# Shaping a nanobody against small nuclear ribonucleoprotein E

The target was fungal small nuclear ribonucleoprotein E, one of the Sm proteins that form a ring around spliceosomal RNAs.

Target sequence: MSVIMAIARAEVKSPLNPSNMSGSAKVTKIMVQPINLIFRFLQQRSKVQIWLYEQTDIRIEGRIIGFDEFMSLVLDEAAEVTIKDGKRRELGRILLKGDNISLLRGE

The binder was a nanobody (VHH) of 124 residues, with this starting sequence: QVKLEESGGGSVQTGGSLRLTCAASGRTSSIKAYGWFRQAPGKEREFVSGILKRSGITGYADSVKGRFTISRDNAKNTVDLQMNSLKPEDTAIYYCAANTEAIFVTDPAEYDYWGQGTQVTVSS

This is the structural model for those sequences.
């Protein structure tokens, strides 16, 4: 069972408008700074697993070595992993644009 | 070509403060990120702090978080490291580095330009 780390696609600050979140859990993502979590993975040099927004048949695995202000990631030792059978295709060093990421998980 | 020059190093007692400045010259418009690194005797060069030039996003090594503050002045093409509550383990040569990509990285191999370094010595 994976621990899900959500990345906010819209960094909407609802400063005085908590009713915008009625019915949903309080968006702890507003209180969590996603860049701090990404920075922690960068410092740990650990592998991460990444699911893509509109491509559910693969995931990306790799080691975060850098990031930008749009939460795009530079990954090293990256691989494309087919979810059905676990086949890996090595990608080397890649840039993964932040708006393609639906979920990022540490190993 | 970009040139980086550090200043502000010196000797200080434990608990003291120093402010390092890195002045960039040459093709400074190509700089997109700055970093501060340090190298103590017998150790590898390690990341201290970094800043993205345009956005101002910063990051700090755990060993200095809360004590050091990085800032930049884009009009002057400088980046500073304010070092407070200094400890003997902060003794090192401090290097300014710059990158031409707007990507936050901590590996020294990813930085394009380096200064000559400035010595910081913290005595007990």
């Amino acid at each position: 069972m994976s621990v899900i780390m959500a990345i906010a696609r819209a960094e909407v600050k609802s400063p005085l408008n908590p009713s915008n979140m009625s019915g949903s859990a309080k968006v702890t993502k507003i209180m969590v700074q996603p860049i701090n979590l990404i920075f922690r993975f960068l410092q740990q040099r650990s592998k991460v697993q990444i699911w893509l927004y509109e491509q559910t048949d693969i995931r990306i695995e790799g080691r975060i070595i850098g990031f930008d202000e749009f939460m795009s990631l530079v990954l090293d030792e990256a691989a494309e992993v087919t979810i059905k059978d676990g086949k890996r295709r090595e990608l080397g060093r890649i840039l993964l644009k932040g708006d393609n990421i639906s979920l990022l998980r540490g190993e | 070509q970009v040139k980086l020059e550090e200043s502000g190093g010196g000797s200080v007692q434990t608990g003291g403060s120093l402010r390092l400045t890195c002045a960039a010259s040459g093709r400074t418009s190509s700089i997109k990120a700055y970093g501060w690194f340090r190298q103590a005797p017998g150790k590898e060069r390690e990341f201290v702090s970094g800043i993205l030039k345009r956005s101002g996003i910063t990051g700090y090594a755990d060993s200095v978080k809360g004590r050091f503050t990085i800032s930049r002045d884009n009009a002057k093409n400088t980046v500073d490291l304010q070092m407070n509550s200094l400890k003997p383990e902060d003794t090192a040569i401090y290097y300014c580095a710059a990158n031409t990509e707007a990507i936050f990285v901590t590996d020294p191999a990813e930085y394009d330009y380096w200064g000559q370094g400035t010595q910081v010595t913290v005595s007990s």

The site on the target combined a helical face (F39, R40, L42, Q43), strand residues (I65, G66, F67, D68, V74) and two charged loop residues (E69, R93). Numbering runs sequentially along each chain and follows no antibody scheme. All structures and changes in binding described here were computed, and none was measured.

In the starting model, binder CDR3 placed I103 against target G66, F67 and V74, and T106 against target L42. Binder F104 lay against target F39 and F67 and shared a backbone hydrogen bond with F67, while binder E110 formed a salt bridge with target R93. In CDR2, S55 and I57 met target E69, and I57 also reached target I35. From the framework, F47 rested on target F39, and Y60 made a backbone hydrogen bond to target Q43.

Each step was built on, and compared with, the best design so far, called the template. All replacements were in the binder.

## CDR2 beside the target's helix and loop

Step 1. G59->L was evaluated for its effect on binding, and the predicted call was unfavorable. The CDR2 glycine had only grazed target F39, whereas leucine packed against both F39 and F67. Binder T106 also gained contact with F39, but binder F104 lost its own, and the hydrogen bond from binder Y60 to target Q43 disappeared. The leucine probably competed for an aromatic surface that was already in use. The template stayed as it was.

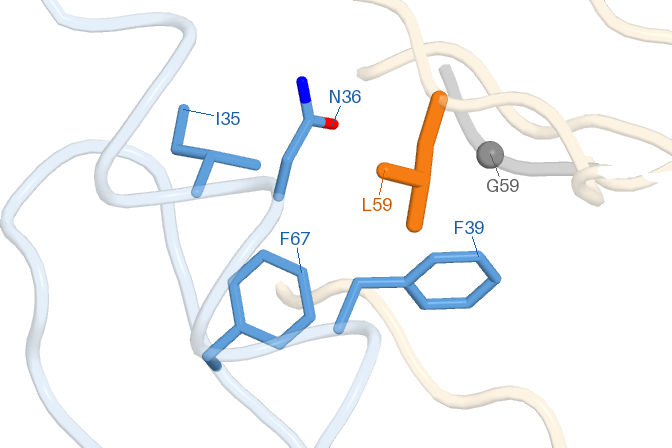
G59->L near target I35, N36, F39 and F67, with the old side chain in gray, the new one in orange and target residues in blue. Only one of the repeated predictions is pictured each time, with dashes for its possible hydrogen bonds; the text counts only contacts that most of the models share.

Step 2. For G59->D, the model expected binding to fall sharply. The variant could not be placed reliably on the target, so there were no new contacts to read. A carboxylate beside target F39 would plausibly lose water without gaining a polar partner, and any side chain might crowd this spot. Glycine was retained.

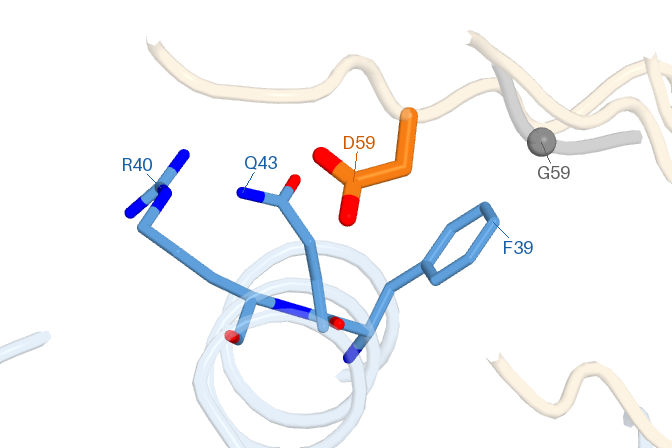
G59->D with target F39, R40 and Q43.

Step 3. Binding was evaluated for S55->T, which was predicted to hurt it badly. Serine and threonine both lay against target E69, so the contacts did not explain the loss. Threonine's extra methyl group may have restricted the shape of CDR2. The replacement was dropped.

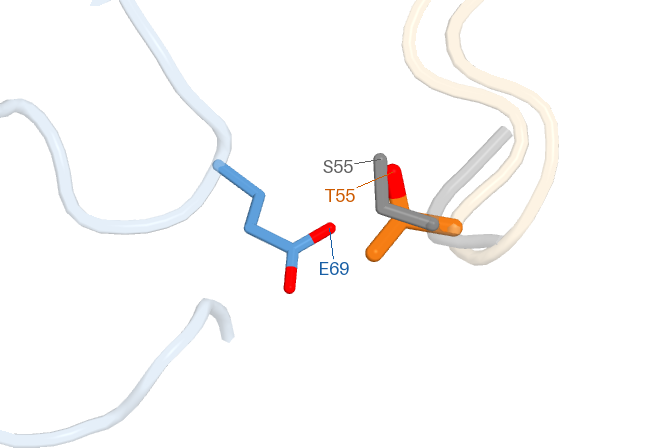
S55->T beside target E69, with the old binder superimposed on the new model.

## CDR3 and neighboring CDR2 position 52

Step 4. The double mutant A102->G + T106->I showed enhanced binding in the prediction. In CDR3, T106 had packed against target L42, and isoleucine reached both L42 and Q43. Position 102 only brushed target F67 and D68, before and after, while binder L52 gained contact with D68. A fully nonpolar side chain should suit the leucine on the target's helix, and glycine may have let the loop settle differently, but neither replacement was tested alone. Both entered the template.

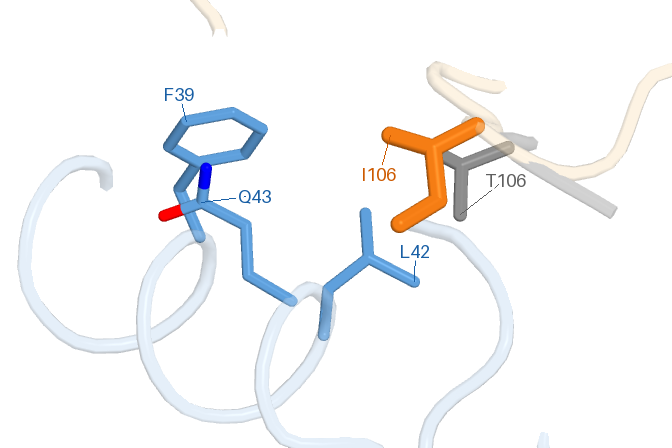
T106->I with target F39, L42 and Q43.

Step 5. N99->R seemed, by computation, to help binding. Neither asparagine nor arginine at this CDR3 position held a lasting contact with the target, and the only difference noted elsewhere was that binder L52 no longer packed against target E69. The contacts left the gain unexplained, although an effect on loop shape or overall charge was possible. R99 was carried forward.

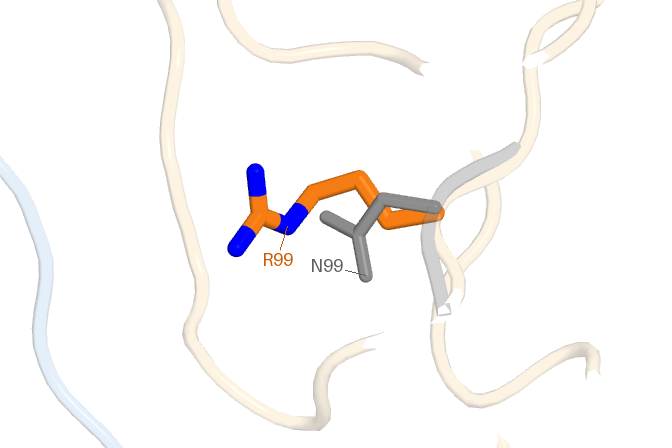
N99->R, with the old binder superimposed on the new model and no target residue near enough to draw.

Step 6. L52->H was assessed, and the predicted effect on binding was strongly unfavorable. The CDR2 leucine had rested against target D68, and with histidine no dependable complex emerged. A flat, polar ring may have fitted poorly into space shaped around an aliphatic side chain, even with acidic target residues nearby. Leucine stayed.

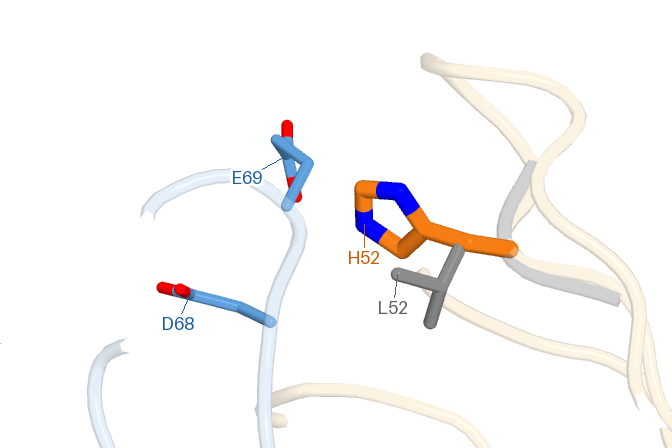
L52->H near target D68 and E69, with the variant superimposed on the earlier design's model.

Step 7. For T100->D, the model expected binding to hold about level. This CDR3 position had no persistent contact with the target as either residue. The added negative charge was probably tolerated because it lay outside the packed interface. With no clear gain, the template kept threonine.

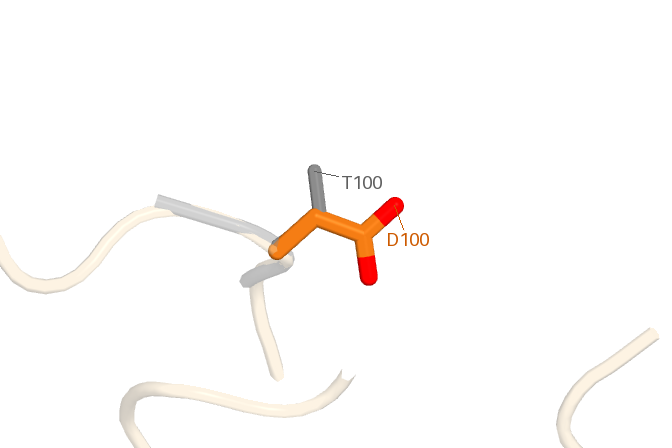
T100->D, with no target residue near enough to draw.

## The aromatic residues of CDR3

Step 8. Binding was evaluated for F104->I, and the prediction was a severe loss. Phenylalanine had lain against target F39 and F67 while its backbone bonded to that of F67. The isoleucine variant found no convincing arrangement on the target. Isoleucine is hydrophobic too, but it lacks a flat ring and branches next to the backbone, which may have disturbed both the packing and the hydrogen bond. It was not adopted.

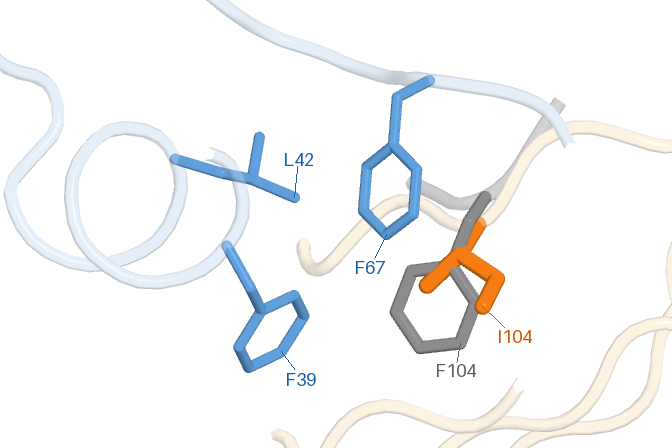
F104->I with target F39, L42 and F67.

Step 9. In the mutant F104->L, predicted binding was diminished. Leucine preserved the contacts with target F39 and F67 and the backbone hydrogen bond, and binder I106 gained contact with F39. The loss was smaller than with isoleucine, perhaps because leucine branches farther from the backbone. Together, the two steps suggested that the target's pair of rings was best matched by another ring, and F104 remained.

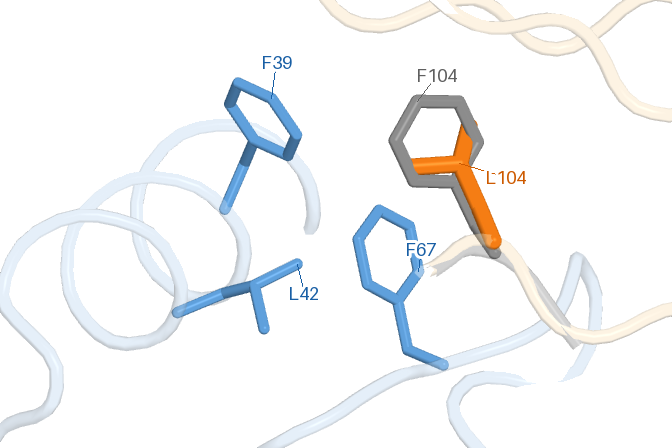
F104->L with target F39, L42 and F67.

Step 10. Y111->F appeared to help binding in the model. The replacement removed a hydroxyl group from a CDR3 residue that made no stable target contact in either form. No contact accounted for the improvement, which may have come from packing within the binder. F111 joined G102, I106 and R99 in the template.

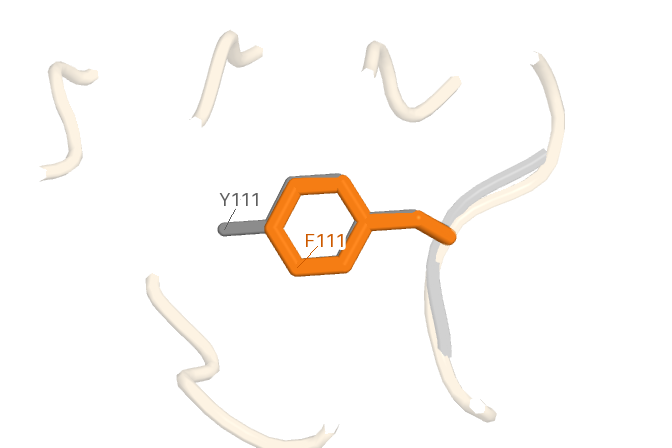
Y111->F, with no target residue close enough to show.

## Around target F39 and F67

Step 11. G59->A + G102->L was evaluated, and the computed call was strongly unfavorable. Binder G59 had lightly touched target F39, and binder G102 had skimmed target F67, D68 and E69. With both enlarged, the model could not settle on a bound structure. Either glycine might have supplied clearance or a backbone shape that other residues adopt poorly, but the pair did not show which mattered. Both glycines were kept.

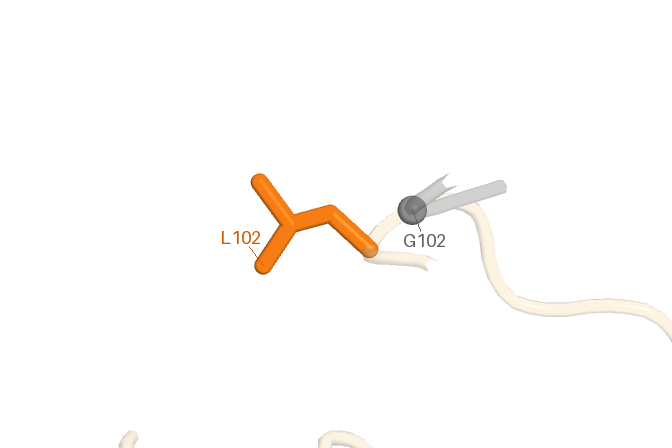
G102->L, with no target residue close enough to show.

Step 12. For I57->L, binding was expected to stay about the same. Isoleucine in CDR2 had packed against target E69, and leucine kept that contact while also reaching target F67. The position apparently accepted either isomer, and the extra contact brought no evident benefit. The template retained I57.

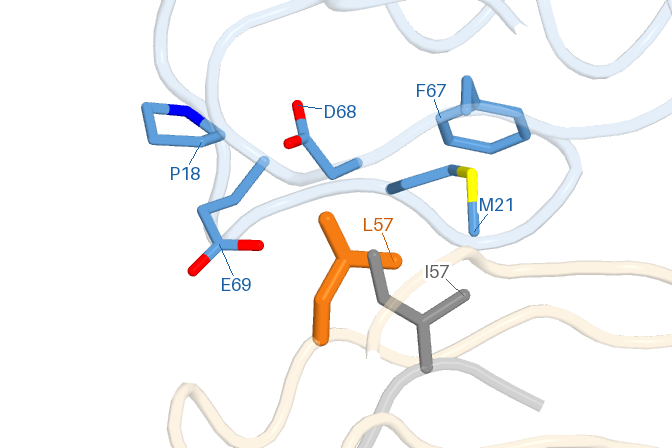
I57->L with target P18, M21, F67, D68 and E69.

Step 13. Binding was evaluated for G59->R + F104->W, which hurt it greatly in the prediction. The template had a glycine just touching target F39 and a phenylalanine seated on target F39 and F67, while the variant gave no trustworthy complex. Both replacements added bulk at the same patch, so crowding was a reasonable inference. Tryptophan was not tested alone, and its own effect remained unknown. Neither replacement was kept.

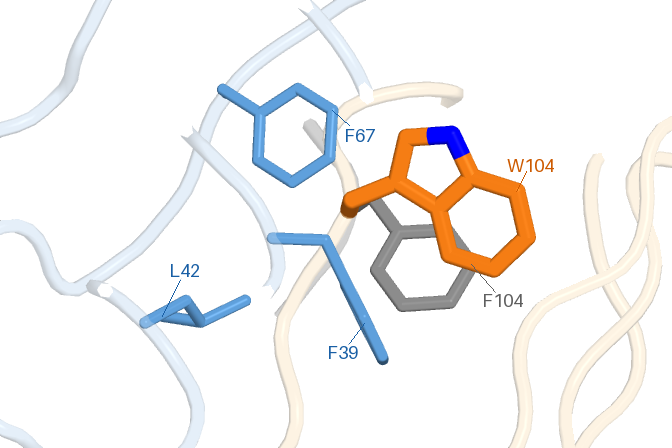
F104->W with target F39, L42 and F67.

## The target's strands and the acidic pair D68 and E69

Step 14. The mutant I103->S had greatly diminished binding in the model. The CDR3 isoleucine had covered target G66, F67, D68 and V74, whereas serine made only glancing contact with the last three. A glycine and a valine offer a shallow, largely nonpolar surface, and serine was probably too short and too polar to cover it. I103 stayed.

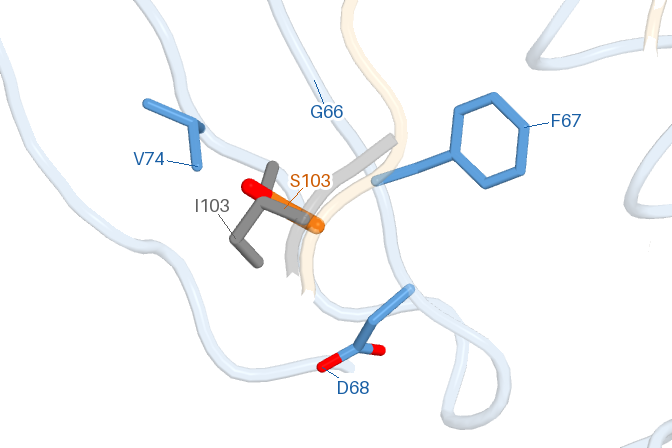
I103->S with target G66, F67, D68 and V74.

Step 15. L52->Y + I103->N seemed, by computation, to hurt binding badly. In the template, L52 now only grazed target D68 and E69, while I103 covered the strand surface. The variant had no reliable placement. A polar residue at 103 echoed step 14 and a ring at 52 echoed step 6, so either could have been responsible. The template was unchanged.

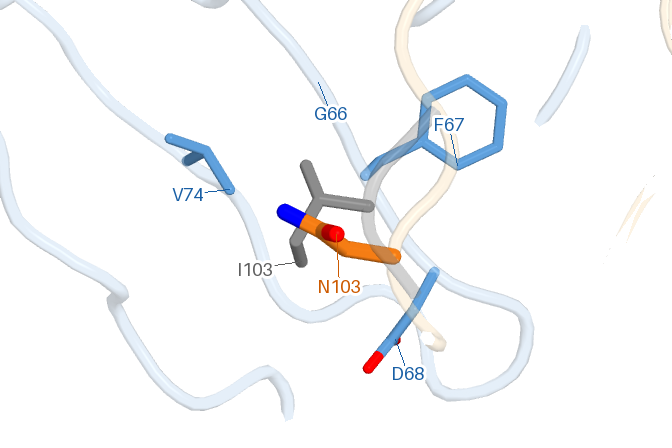
I103->N with target G66, F67, D68 and V74.

Step 16. L52->Y + I106->V was assessed, and the predicted call was again strongly unfavorable. Binder L52 had lain at the fringe of target D68 and E69, and binder I106 against target L42 and Q43. No credible bound structure was obtained for comparison. Valine would have less reach toward the helix, but tyrosine at 52 was shared with the previous step and was also suspect. Neither effect was isolated, and both replacements were discarded.

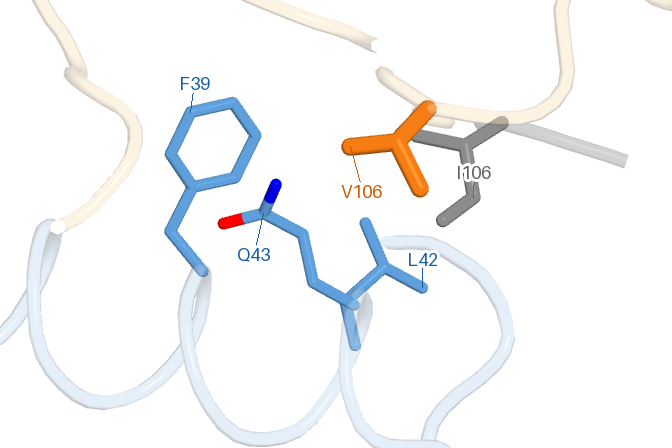
I106->V with target F39, L42 and Q43.

Step 17. For L52->K + I103->F, the model expected binding to fall. Lysine turned a marginal contact into a salt bridge with target E69. Phenylalanine kept target F67, D68 and V74 and added S72 and L95, but gave up G66, and binder S55 lost its contact with target E69. The larger ring may have sat less snugly over the strand, and an exposed salt bridge often barely repays the cost of displacing water. The pair was not carried forward.

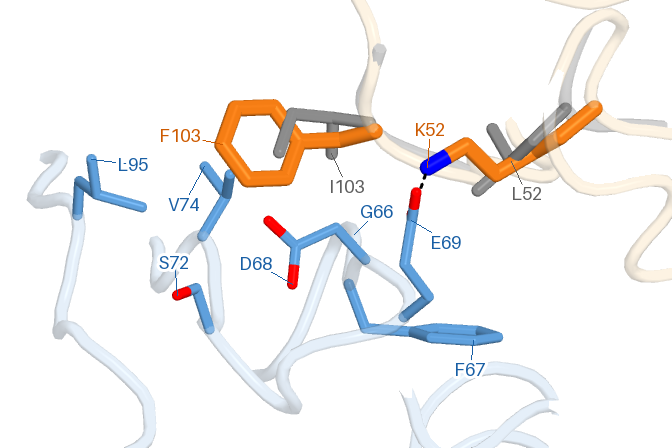
L52->K + I103->F with target G66, F67, D68, E69, S72, V74 and L95.

Step 18. Binding was evaluated for L52->I + I57->V, which was predicted to weaken it severely. Position 52 went from brushing target D68 and E69 to brushing E69 alone. Position 57 lost its packing against E69, and the shorter valine only just reached target I35. Two conservative replacements thus appeared to loosen CDR2's hold on the acidic pair, although their shares could not be separated. The template kept L52 and I57.

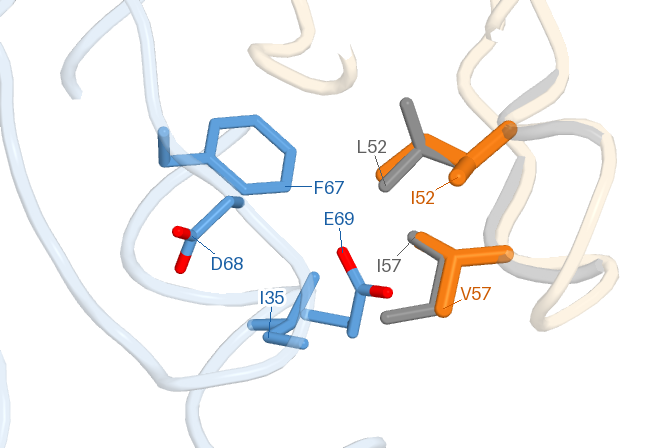
L52->I + I57->V with target I35, F67, D68 and E69, the old binder superimposed on the new model.

Step 19. G102->Y appeared to hurt binding in the prediction. Glycine had only skimmed target F67, D68 and E69, whereas tyrosine packed against E69 and formed a hydrogen bond with it. These added contacts did not explain the decline. The bulky residue may have cost CDR3 a favorable conformation, and glycine was retained.

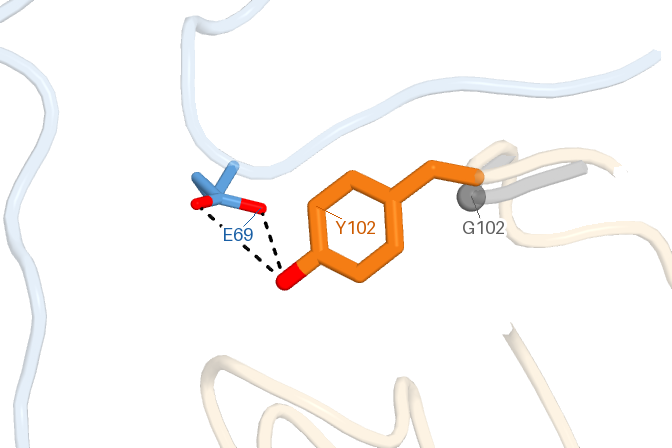
G102->Y beside target E69, with the old binder superimposed on the new model.

## The whole interface

The best design was the template from step 10, carrying N99->R + A102->G + T106->I + Y111->F. Its predicted binding was far better than that of the starting design, and its interface was modelled with confidence.

Final sequence: QVKLEESGGGSVQTGGSLRLTCAASGRTSSIKAYGWFRQAPGKEREFVSGILKRSGITGYADSVKGRFTISRDNAKNTVDLQMNSLKPEDTAIYYCAARTEGIFVIDPAEFDYWGQGTQVTVSS

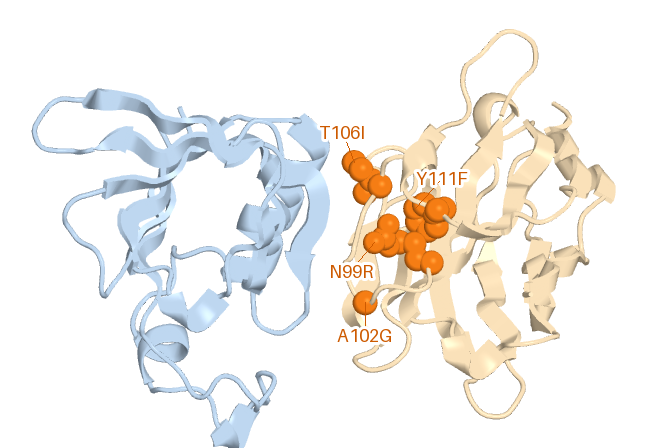
The final complex, with the target in pale blue, the binder in pale orange and the side chains that differ from the start as orange spheres.

## What this target wanted from a binder

The predictions favored a hydrophobic CDR3 spanning the target's strands and helix. At binder 103, they favored isoleucine over target G66, F67, D68 and V74. At 104, they favored phenylalanine against target F39 and F67, with its backbone bonded to F67. Isoleucine at 106, against target L42 and Q43, was favored together with glycine at 102. Binder R99 and F111 also helped in the model, without any steady target contact.

Around this core, binder S55 and I57 rested on target E69, and leucine served about equally well at 57. The rim held a backbone hydrogen bond from binder Y60 to target Q43, and salt bridges from binder D62 to target R40 and from binder E110 to target R93. Binder K65 lay close to the like-charged target R40, a possible liability. No step replaced Y60, D62, K65 or E110, so their importance remained open.

The predictions argued against leucine or aspartate at binder 59, threonine at 55, histidine at 52, tyrosine at 102, a small polar residue at 103 and aliphatic substitutes at 104. Every variant that replaced L52 also fared worse, although most carried a second replacement. Overall, they favored keeping 59 and 102 small and the nonpolar core closely fitted, even where a larger side chain offered new contacts.